# Editing a nanobody against the copper chaperone PCu(A)C

The target, the bacterial copper chaperone PCu(A)C: MKKFLLLALLSASTLFASNIEVKDAYVRATPPGLPNSAAFMTIENKTDKNIALVKATSDVSKVVELHTHSMTDGVMKMYQVPKIDIPANGETALKPGGFHVMLIGLHKPLKEKENVTITLDFSNGENKTITIPVKTVMDGMMKKDMKKSMKKGMSCGTGKCGSN

The starting binder, a 122-residue nanobody (VHH): QVQLQESGGGLVQAGGSLRLSCAASGNIRSNYFMGWYRQAPGKEREFVAGIYSSGSTNYADSVKGRFTISRDNAKNTVYLQMNSLKPEDTAVYYCAVFFLDPFTGVPTEGYWGQGTQVTVSS

Co-folded model of the target and the binder:
């Protein structure tokens, strides 16, 4: 009789393997007339097993690809990768100049104050659908927006964004 | 760091013409999209016309056939020839340049001018 209660407790422990967390995610705003953007984020793997991001999808563009940069003979090249590894009990940053999610052939411009939905597929069979903000991150324009009440206004929509 | 200097705005009667100029100075990277945006009072900023470093152009539907973007004599200056102006073209016109990743076309940097007022009277 006591044996069946122990078996039930073991069954409850199988839920631990699903801890993948996405942090600090954003997509770059695009002006009209430019067809591509990129998403950046940090992916934390709270499990004891290595995982990888293997696919990303979104309805905002025709194509979504996982990309990185390499330096070959002094030439920087961006290229598609089949996966992005996230180590067990670790994290991987997708950031400018490194790994990123490319949004190719945008159906509409991506505007600040809007959100983009991206679905991430992981090597362990998990899917995560995230809603992430569109941000203007060009050359410190974001740094200057928060100073409007204390300084003369600067924004990504007015002069010399990031020049100061 | 890039600075953009706009000129050529002003008051014009409907059916008239204006030519806007935008001179860029500073560290101009070789792969870019440069052009004109406009914002009427109470409206969102909208795209007007742009030109890639390759010379390829793009126009908003509302200005096709009336406006022409060009890049003449100085690689760092773009022009907007605005013909057959209408009262609805009244706006502040902003020059912008976006530096692009050469493989993906993703904007990596962006700079805006201060804007120049265009007013079209009936």
């Amino acid at each position: 009789m006591k044996k069946f209660l122990l078996l039930a407790l073991l069954s409850a422990s199988t839920l631990f393997a699903s801890n993948i967390e996405v942090k600090d995610a954003y997509v770059r705003a695009t002006p009209p007339g430019l067809p591509n953007s990129a998403a950046f984020m940090t992916i934390e793997n709270k499990t004891d097993k290595n995982i990888a991001l293997v696919k990303a999808t979104s309805d905002v563009s025709k194509v979504v690809e996982l990309h990185t940069h390499s330096m070959t003979d002094g030439v920087m090249k961006m290229y598609q990768v089949p996966k992005i590894d996230i180590p067990a009990n670790g994290e991987t940053a997708l950031k400018p100049g490194g790994f990123h999610v490319m949004l190719i052939g945008l159906h509409k411009p991506l505007k600040e104050k809007e959100n983009v939905t991206i679905t991430l597929d992981f090597s362990n069979g998990e899917n995560k659908t995230i809603t992430i903000p569109v941000k203007t991150v060009m050359d410190g324009m974001m740094k200057k927006d928060m100073k409007k009440s204390m300084k003369k206004g600067m924004s990504c929509g007015t002069g010399k964004c990031g020049s100061n | 760091q890039v600075q953009l200097q706009e000129s050529g705005g002003g008051l014009v009667q409907a059916g008239g013409s204006l030519r806007l100029s935008c001179a860029a100075s500073g560290n101009i990277r070789s792969n870019y999209f440069m052009g004109w945006y406009r914002q009427a009072p109470g409206k969102e900023r909208e795209f007007v016309a742009g030109i890639y470093s390759s010379g390829s152009t793009n126009y908003a539907d509302s200005v096709k056939g009336r406006f022409t973007i060009s890049r003449d004599n100085a690689k760092n200056t773009v022009y907007l020839q605005m013909n057959s102006l209408k009262p609805e073209d009244t706006a502040v016109y902003y020059c912008a340049v976006f530096f692009l990743d050469p493989f993906t076309g993703v904007p990596t940097e962006g700079y805006w001018g201060q804007g120049t007022q265009v007013t079209v009277s009936s």

The site on the target included a proline-rich loop from Ala29 to Pro35 and a second loop from Val137 to Met141. Strands contributed Arg28, Asn36 to Ala38, His69, Met76, Met78 and Met102.

Every structure and every effect on binding described here came from computational prediction, and none was measured. Residues are numbered sequentially along each chain, without an antibody numbering scheme. All edits were to the nanobody, and each step was compared with the baseline, the best design up to that point.

## 1. Positions 33, 101 and 108

The combination p.Phe33Ile/p.Asp101Tyr/p.Thr108Tyr ranked worse than the starting design. It removed an aromatic ring from the binding loop CDR1 and added two to CDR3. Neither design could be placed reliably on the target, so contacts offered no explanation.

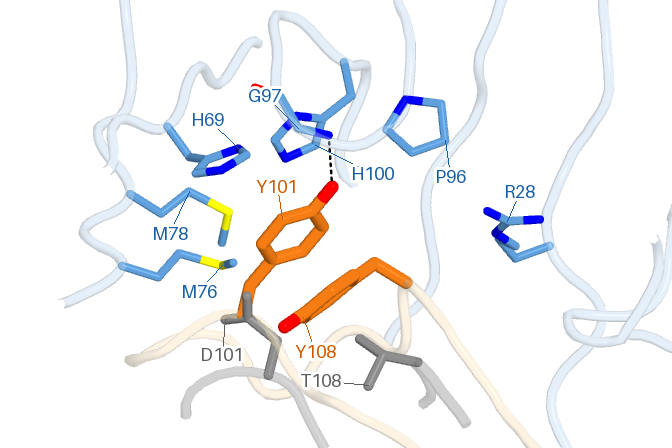
The p.Asp101Tyr/p.Thr108Tyr edits near target Arg28, His69 and Met78, with old side chains gray, new ones orange and target residues blue. Each close-up shows one of several predicted models, with close polar atoms joined by dashes; some don't hold up in repeat predictions, and the text doesn't count them.

## 2. Position 58

In CDR2, p.Asn58Tyr was predicted to weaken binding. A small amide became a large aromatic side chain, but the binding geometry was uncertain with either. The starting design remained the baseline.

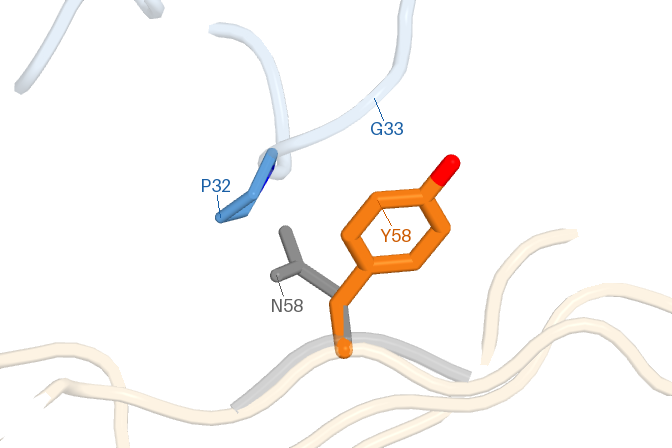
The p.Asn58Tyr edit beside target Pro32 and Gly33, with the old binder laid onto the new pose.

## 3. Position 104

The CDR3 edit p.Thr104Arg was computed to be unfavorable and was dropped. With no dependable model of the complex, the loss could not be traced to either arginine's length or its charge.

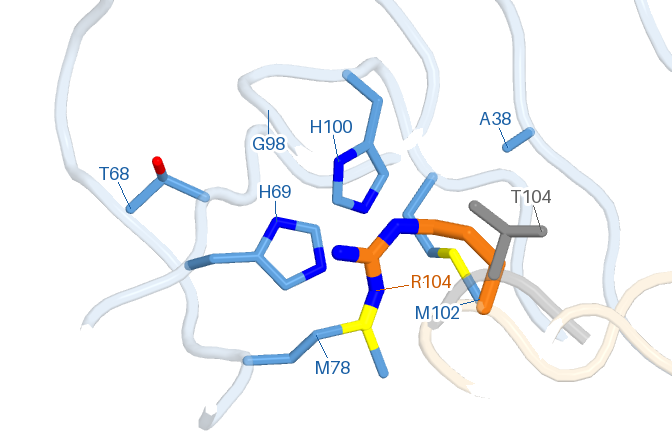
The p.Thr104Arg edit near target His69, Met78 and Met102, with the old binder overlaid on the new pose.

## 4. Positions 33, 98 and 108

Together, p.Phe33Trp/p.Phe98Tyr/p.Thr108Ile were predicted to strengthen binding, and this design became the baseline. A credible pose emerged, with CDR1's Trp33 against target Gly33 and Leu34. In CDR3, Tyr98 lay against target Pro31 and Val137, while Ile108 only grazed Val137 and Met138.

Broad aromatic rings plausibly suited these nonpolar loop surfaces, although no single edit could be given the credit.

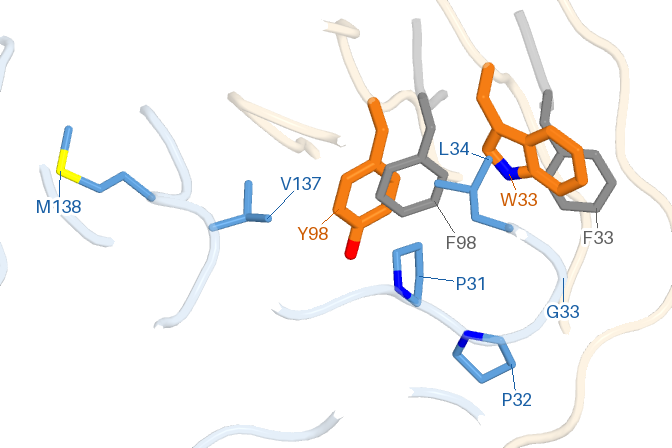
The p.Phe33Trp/p.Phe98Tyr edits with target Pro31 to Leu34, Val137 and Met138.

## 5. Position 107

The edit p.Pro107Phe was predicted to be severely damaging. This CDR3 proline had nestled against target Thr30, Leu34 and Val137, and with phenylalanine the pose became uncertain. Proline is compact and restricts the backbone, so its replacement may have crowded the site or loosened the loop.

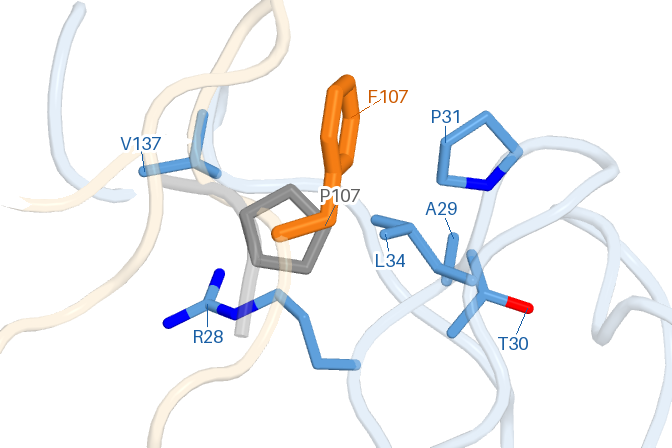
The p.Pro107Phe edit among target Thr30, Pro31, Leu34 and Val137.

## 6. Position 110

Further along CDR3, p.Gly110Trp ranked far worse. Gly110 had formed a backbone-to-backbone hydrogen bond with target Met138, whereas the variant had no reliable placement. Such a close approach probably left little room for a side chain, or required a bend that glycine makes easily.

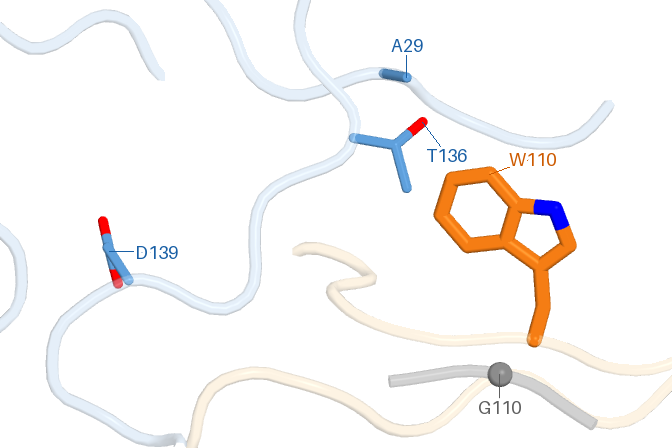
The p.Gly110Trp edit near target Ala29, Thr136 and Asp139.

## 7. Positions 52, 98 and 111

The set p.Tyr52Phe/p.Tyr98Asp/p.Tyr111Phe was far inferior by the score. CDR2's Tyr52 had contacted target Leu34, while in CDR3, Tyr98 had covered Pro31 and Val137 and Tyr111 had met Gly140. No trustworthy pose remained.

Putting charged aspartate against a nonpolar patch was the most drastic change, but the two lost hydroxyls at 52 and 111 may also have mattered.

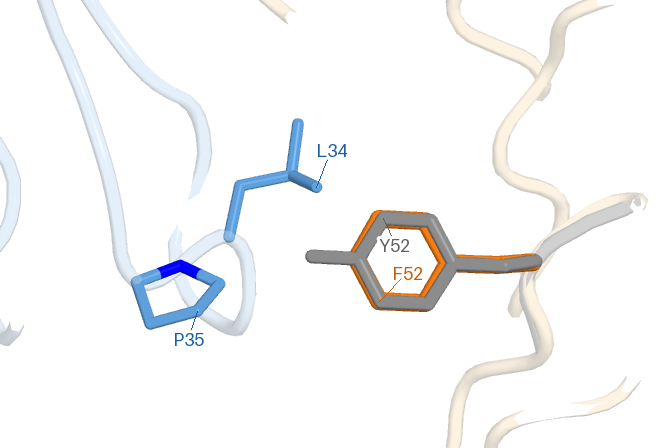
The p.Tyr52Phe edit by target Leu34 and Pro35, with the variant laid onto the baseline's pose.

## 8. Positions 103, 110 and 111

The CDR3 edits p.Phe103Ile/p.Gly110Leu/p.Tyr111Val were predicted to weaken binding. Phe103 had rested on target His69, Met78 and Gly97, with Gly110 bonded to Met138 and Tyr111 against Gly140. The variant could not be positioned with confidence. Losing two rings, adding bulk at the glycine, or both could have been responsible.

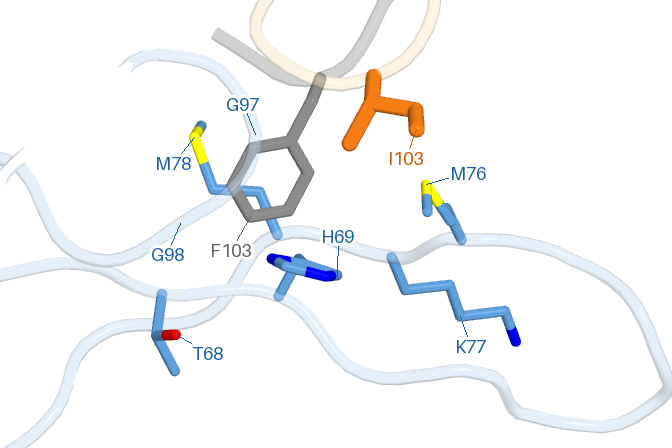
The p.Phe103Ile edit near target His69, Met78 and Gly97, with the variant overlaid on the baseline's pose.

## 9. Positions 58 and 105

The pair p.Asn58Tyr/p.Gly105Trp was computed to be favorable and was carried forward. Position 58 traded a hydrogen bond to the backbone of target Gly33 for packing against Pro35. In CDR3, Gly105 had lacked a consistent partner, whereas Trp105 reached target Met78. The pose shifted, and binder Trp33 and Tyr52 also met Pro35.

Aromatic faces pair well with proline and methionine, which may explain the gain. Tyr58 alone had ranked worse in step 2, so any benefit from it apparently depended on the surrounding edits.

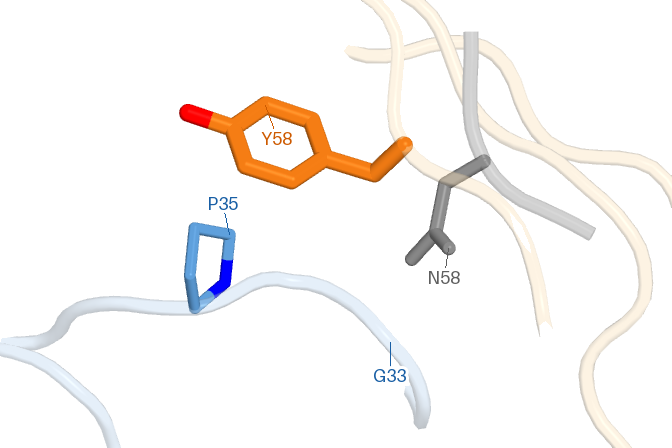
The p.Asn58Tyr edit with target Gly33 and Pro35.

## 10. Positions 52, 58 and 108

With p.Tyr52Phe/p.Tyr58His/p.Ile108Tyr, the design ranked worse. In a shifted pose, Phe52 kept target Pro35 and added Leu34, but His58 lost Pro35 and found no lasting substitute. Tyr108 merely brushed target Val137 and Met138, where isoleucine had packed against Val137.

Binder Tyr98 and Pro107 gained contact with Val137, and Pro107 left Pro31. The losses seemingly outweighed the new packing, though the edits were not separated.

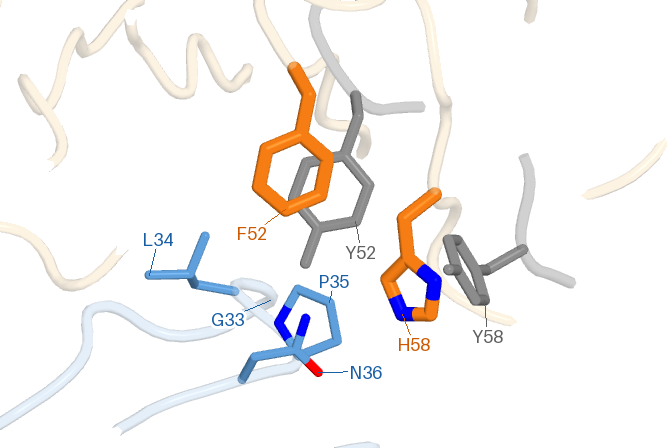
The p.Tyr52Phe/p.Tyr58His edits along target Gly33 to Asn36.

## 11. Positions 103, 104 and 106

The edits p.Phe103Asp/p.Thr104Ser/p.Val106Leu were predicted to weaken binding greatly. This stretch of CDR3 had covered a broad area of the target: Phe103 on His69, Met76 and Gly97, Thr104 on Phe40 and His100, and Val106 on Arg28, Ser37, Ala38 and Phe40.

Afterward the pose was unresolved. Exchanging a ring for a charge while replacing two beta-branched side chains probably disturbed both packing and loop shape.

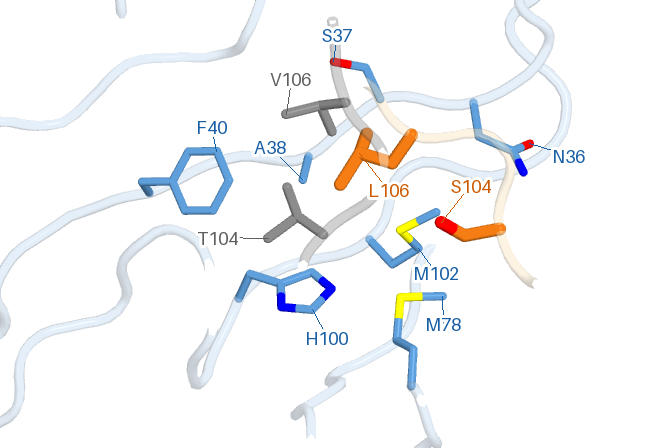
The p.Thr104Ser/p.Val106Leu edits near target Ser37, Ala38, Phe40 and His100.

## 12. Position 52

On its own, p.Tyr52Asn ranked far better and entered the baseline. Tyrosine had leaned on target Pro35, while asparagine made no persistent contact at all.

The pose shifted again. Binder Trp33 left target Gly33 and Pro35, settled against Pro31 and hydrogen-bonded to the backbone of Pro32, which binder Tyr37 released. Tyr58 moved onto target Gly33. The bulky ring at 52 may have been preventing its neighbors from reaching a better fit.

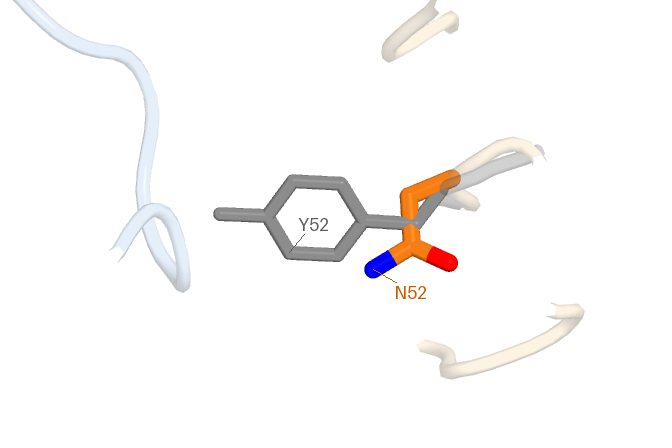
The p.Tyr52Asn edit, with the old binder laid onto the new pose and no target residue near enough to draw.

## 13. Positions 101 and 108

The pair p.Asp101Tyr/p.Ile108Val was predicted to be tolerated, ranking about level with the baseline, and was not kept. Asp101 had skimmed target His69 and Met78, and Tyr101 packed against Met78. Position 108 made only glancing contact with target Arg28 and Val137 either way. Both CDR3 positions seemed peripheral in this pose.

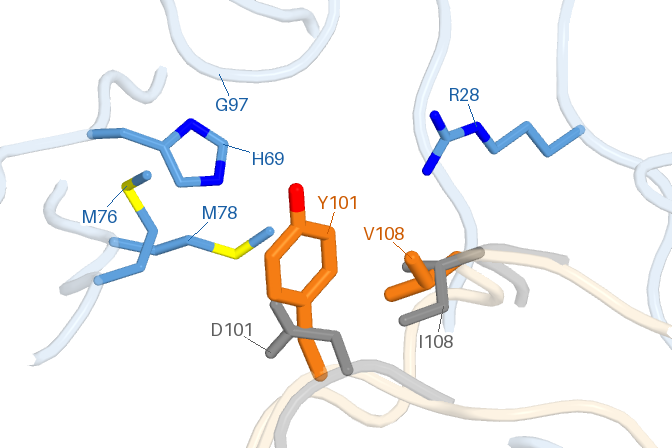
The p.Asp101Tyr/p.Ile108Val edits with target Arg28, His69 and Met78.

## 14. Positions 33 and 110

The combination p.Trp33Thr/p.Gly110Ser was computed to be highly unfavorable. Trp33 had covered target Pro31 and Leu34 while bonding to Pro32, and Gly110 had paired its backbone with those of Val137 and Asp139. The variant had no convincing pose. Contacts with both target loops were at stake, so the loss could not be assigned to either edit.

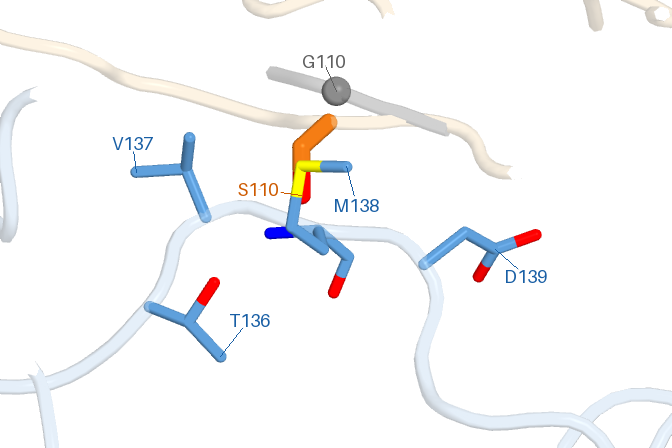
The p.Gly110Ser edit beside target Thr136 to Asp139, with the variant laid onto the baseline's pose.

## 15. Position 104

The edit p.Thr104Trp ranked about the same, so threonine stayed. Tryptophan preserved the backbone hydrogen bond to target Asn36 and the packing with Met78 and Met102. It also reached target His67 and Ile104 and bonded to Met78's backbone.

Nearby, binder Asp101 gained target Met78 and Phe103 gained Val75 and Lys77, while Trp105 lost Pro35. The position evidently had room for a large ring, but the extra contacts brought no predicted advantage.

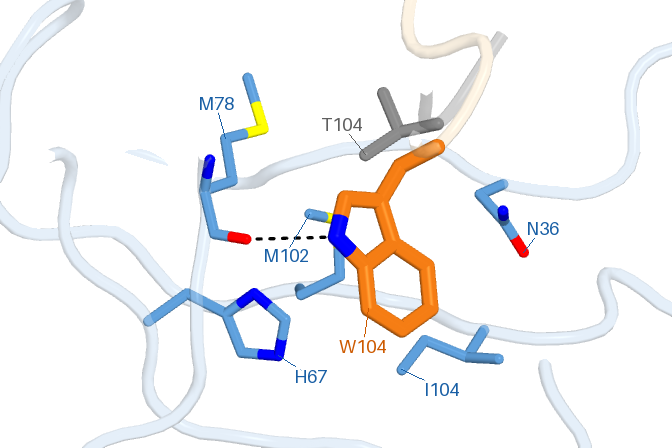
The p.Thr104Trp edit among target Asn36, His67, Met78, Met102 and Ile104.

## 16. Position 58

The reversion p.Tyr58Asn was far inferior by the score. Tyr58 had lain against target Gly33, and without it the nanobody could no longer be placed reliably. Glycine leaves its backbone exposed, plausibly offering a flat seat for a ring. This single edit showed that the tyrosine, unhelpful in the starting design, now mattered greatly to the prediction.

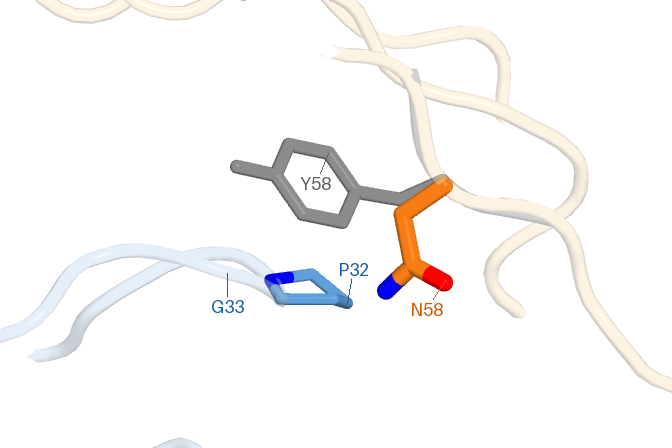
The p.Tyr58Asn edit by target Pro32 and Gly33, with the variant overlaid on the baseline's pose.

## The resulting design

The best design was that of step 12, carrying p.Phe33Trp/p.Tyr52Asn/p.Asn58Tyr/p.Phe98Tyr/p.Gly105Trp/p.Thr108Ile. It ranked far better than the start, and its interface was predicted with confidence.

Its sequence: QVQLQESGGGLVQAGGSLRLSCAASGNIRSNYWMGWYRQAPGKEREFVAGINSSGSTYYADSVKGRFTISRDNAKNTVYLQMNSLKPEDTAVYYCAVYFLDPFTWVPIEGYWGQGTQVTVSS

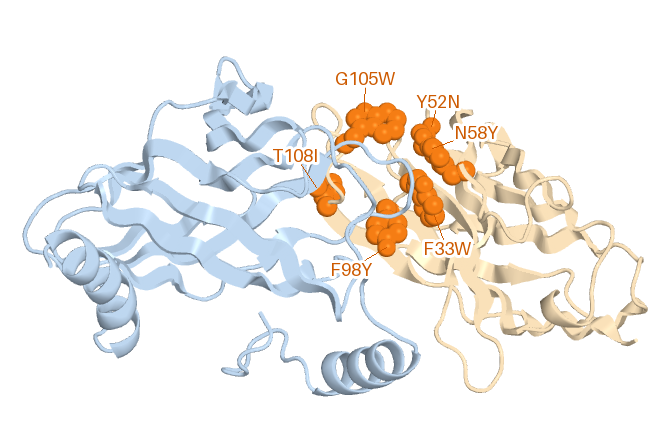
The final complex, with the target pale blue, the binder pale orange and side chains that differ from the start as orange spheres.

## What this target wants from a binder

The predictions favored aromatic side chains around the target's proline-rich loop. Binder Trp33 covered Pro31 and Leu34 and bonded to Pro32, Tyr58 lay on Gly33, Trp105 met Pro35, and Tyr98 bridged Pro31 to Val137 and Met138. Of these, only Tyr58 was tested alone. Binder Leu100 added packing on Leu34, as did framework Phe47 on Pro32 and Trp112 on Met138.

They also favored compact residues where CDR3 made backbone hydrogen bonds: Pro107 to target Arg28, and Gly110 to Val137 and Asp139. Binder Thr104 and Val106 covered the strand surface around Asn36 and Met102, with position 104 accepting tryptophan to no clear benefit. At position 52, a small polar asparagine was much preferred to tyrosine, even without a contact of its own.

The predictions argued against bulk at 107 or 110 and against giving up the tyrosine at 58 once the pose was established. Less certainly, because those edits came in groups, they disfavored shrinking Trp33 or placing aspartate at 98 or 103.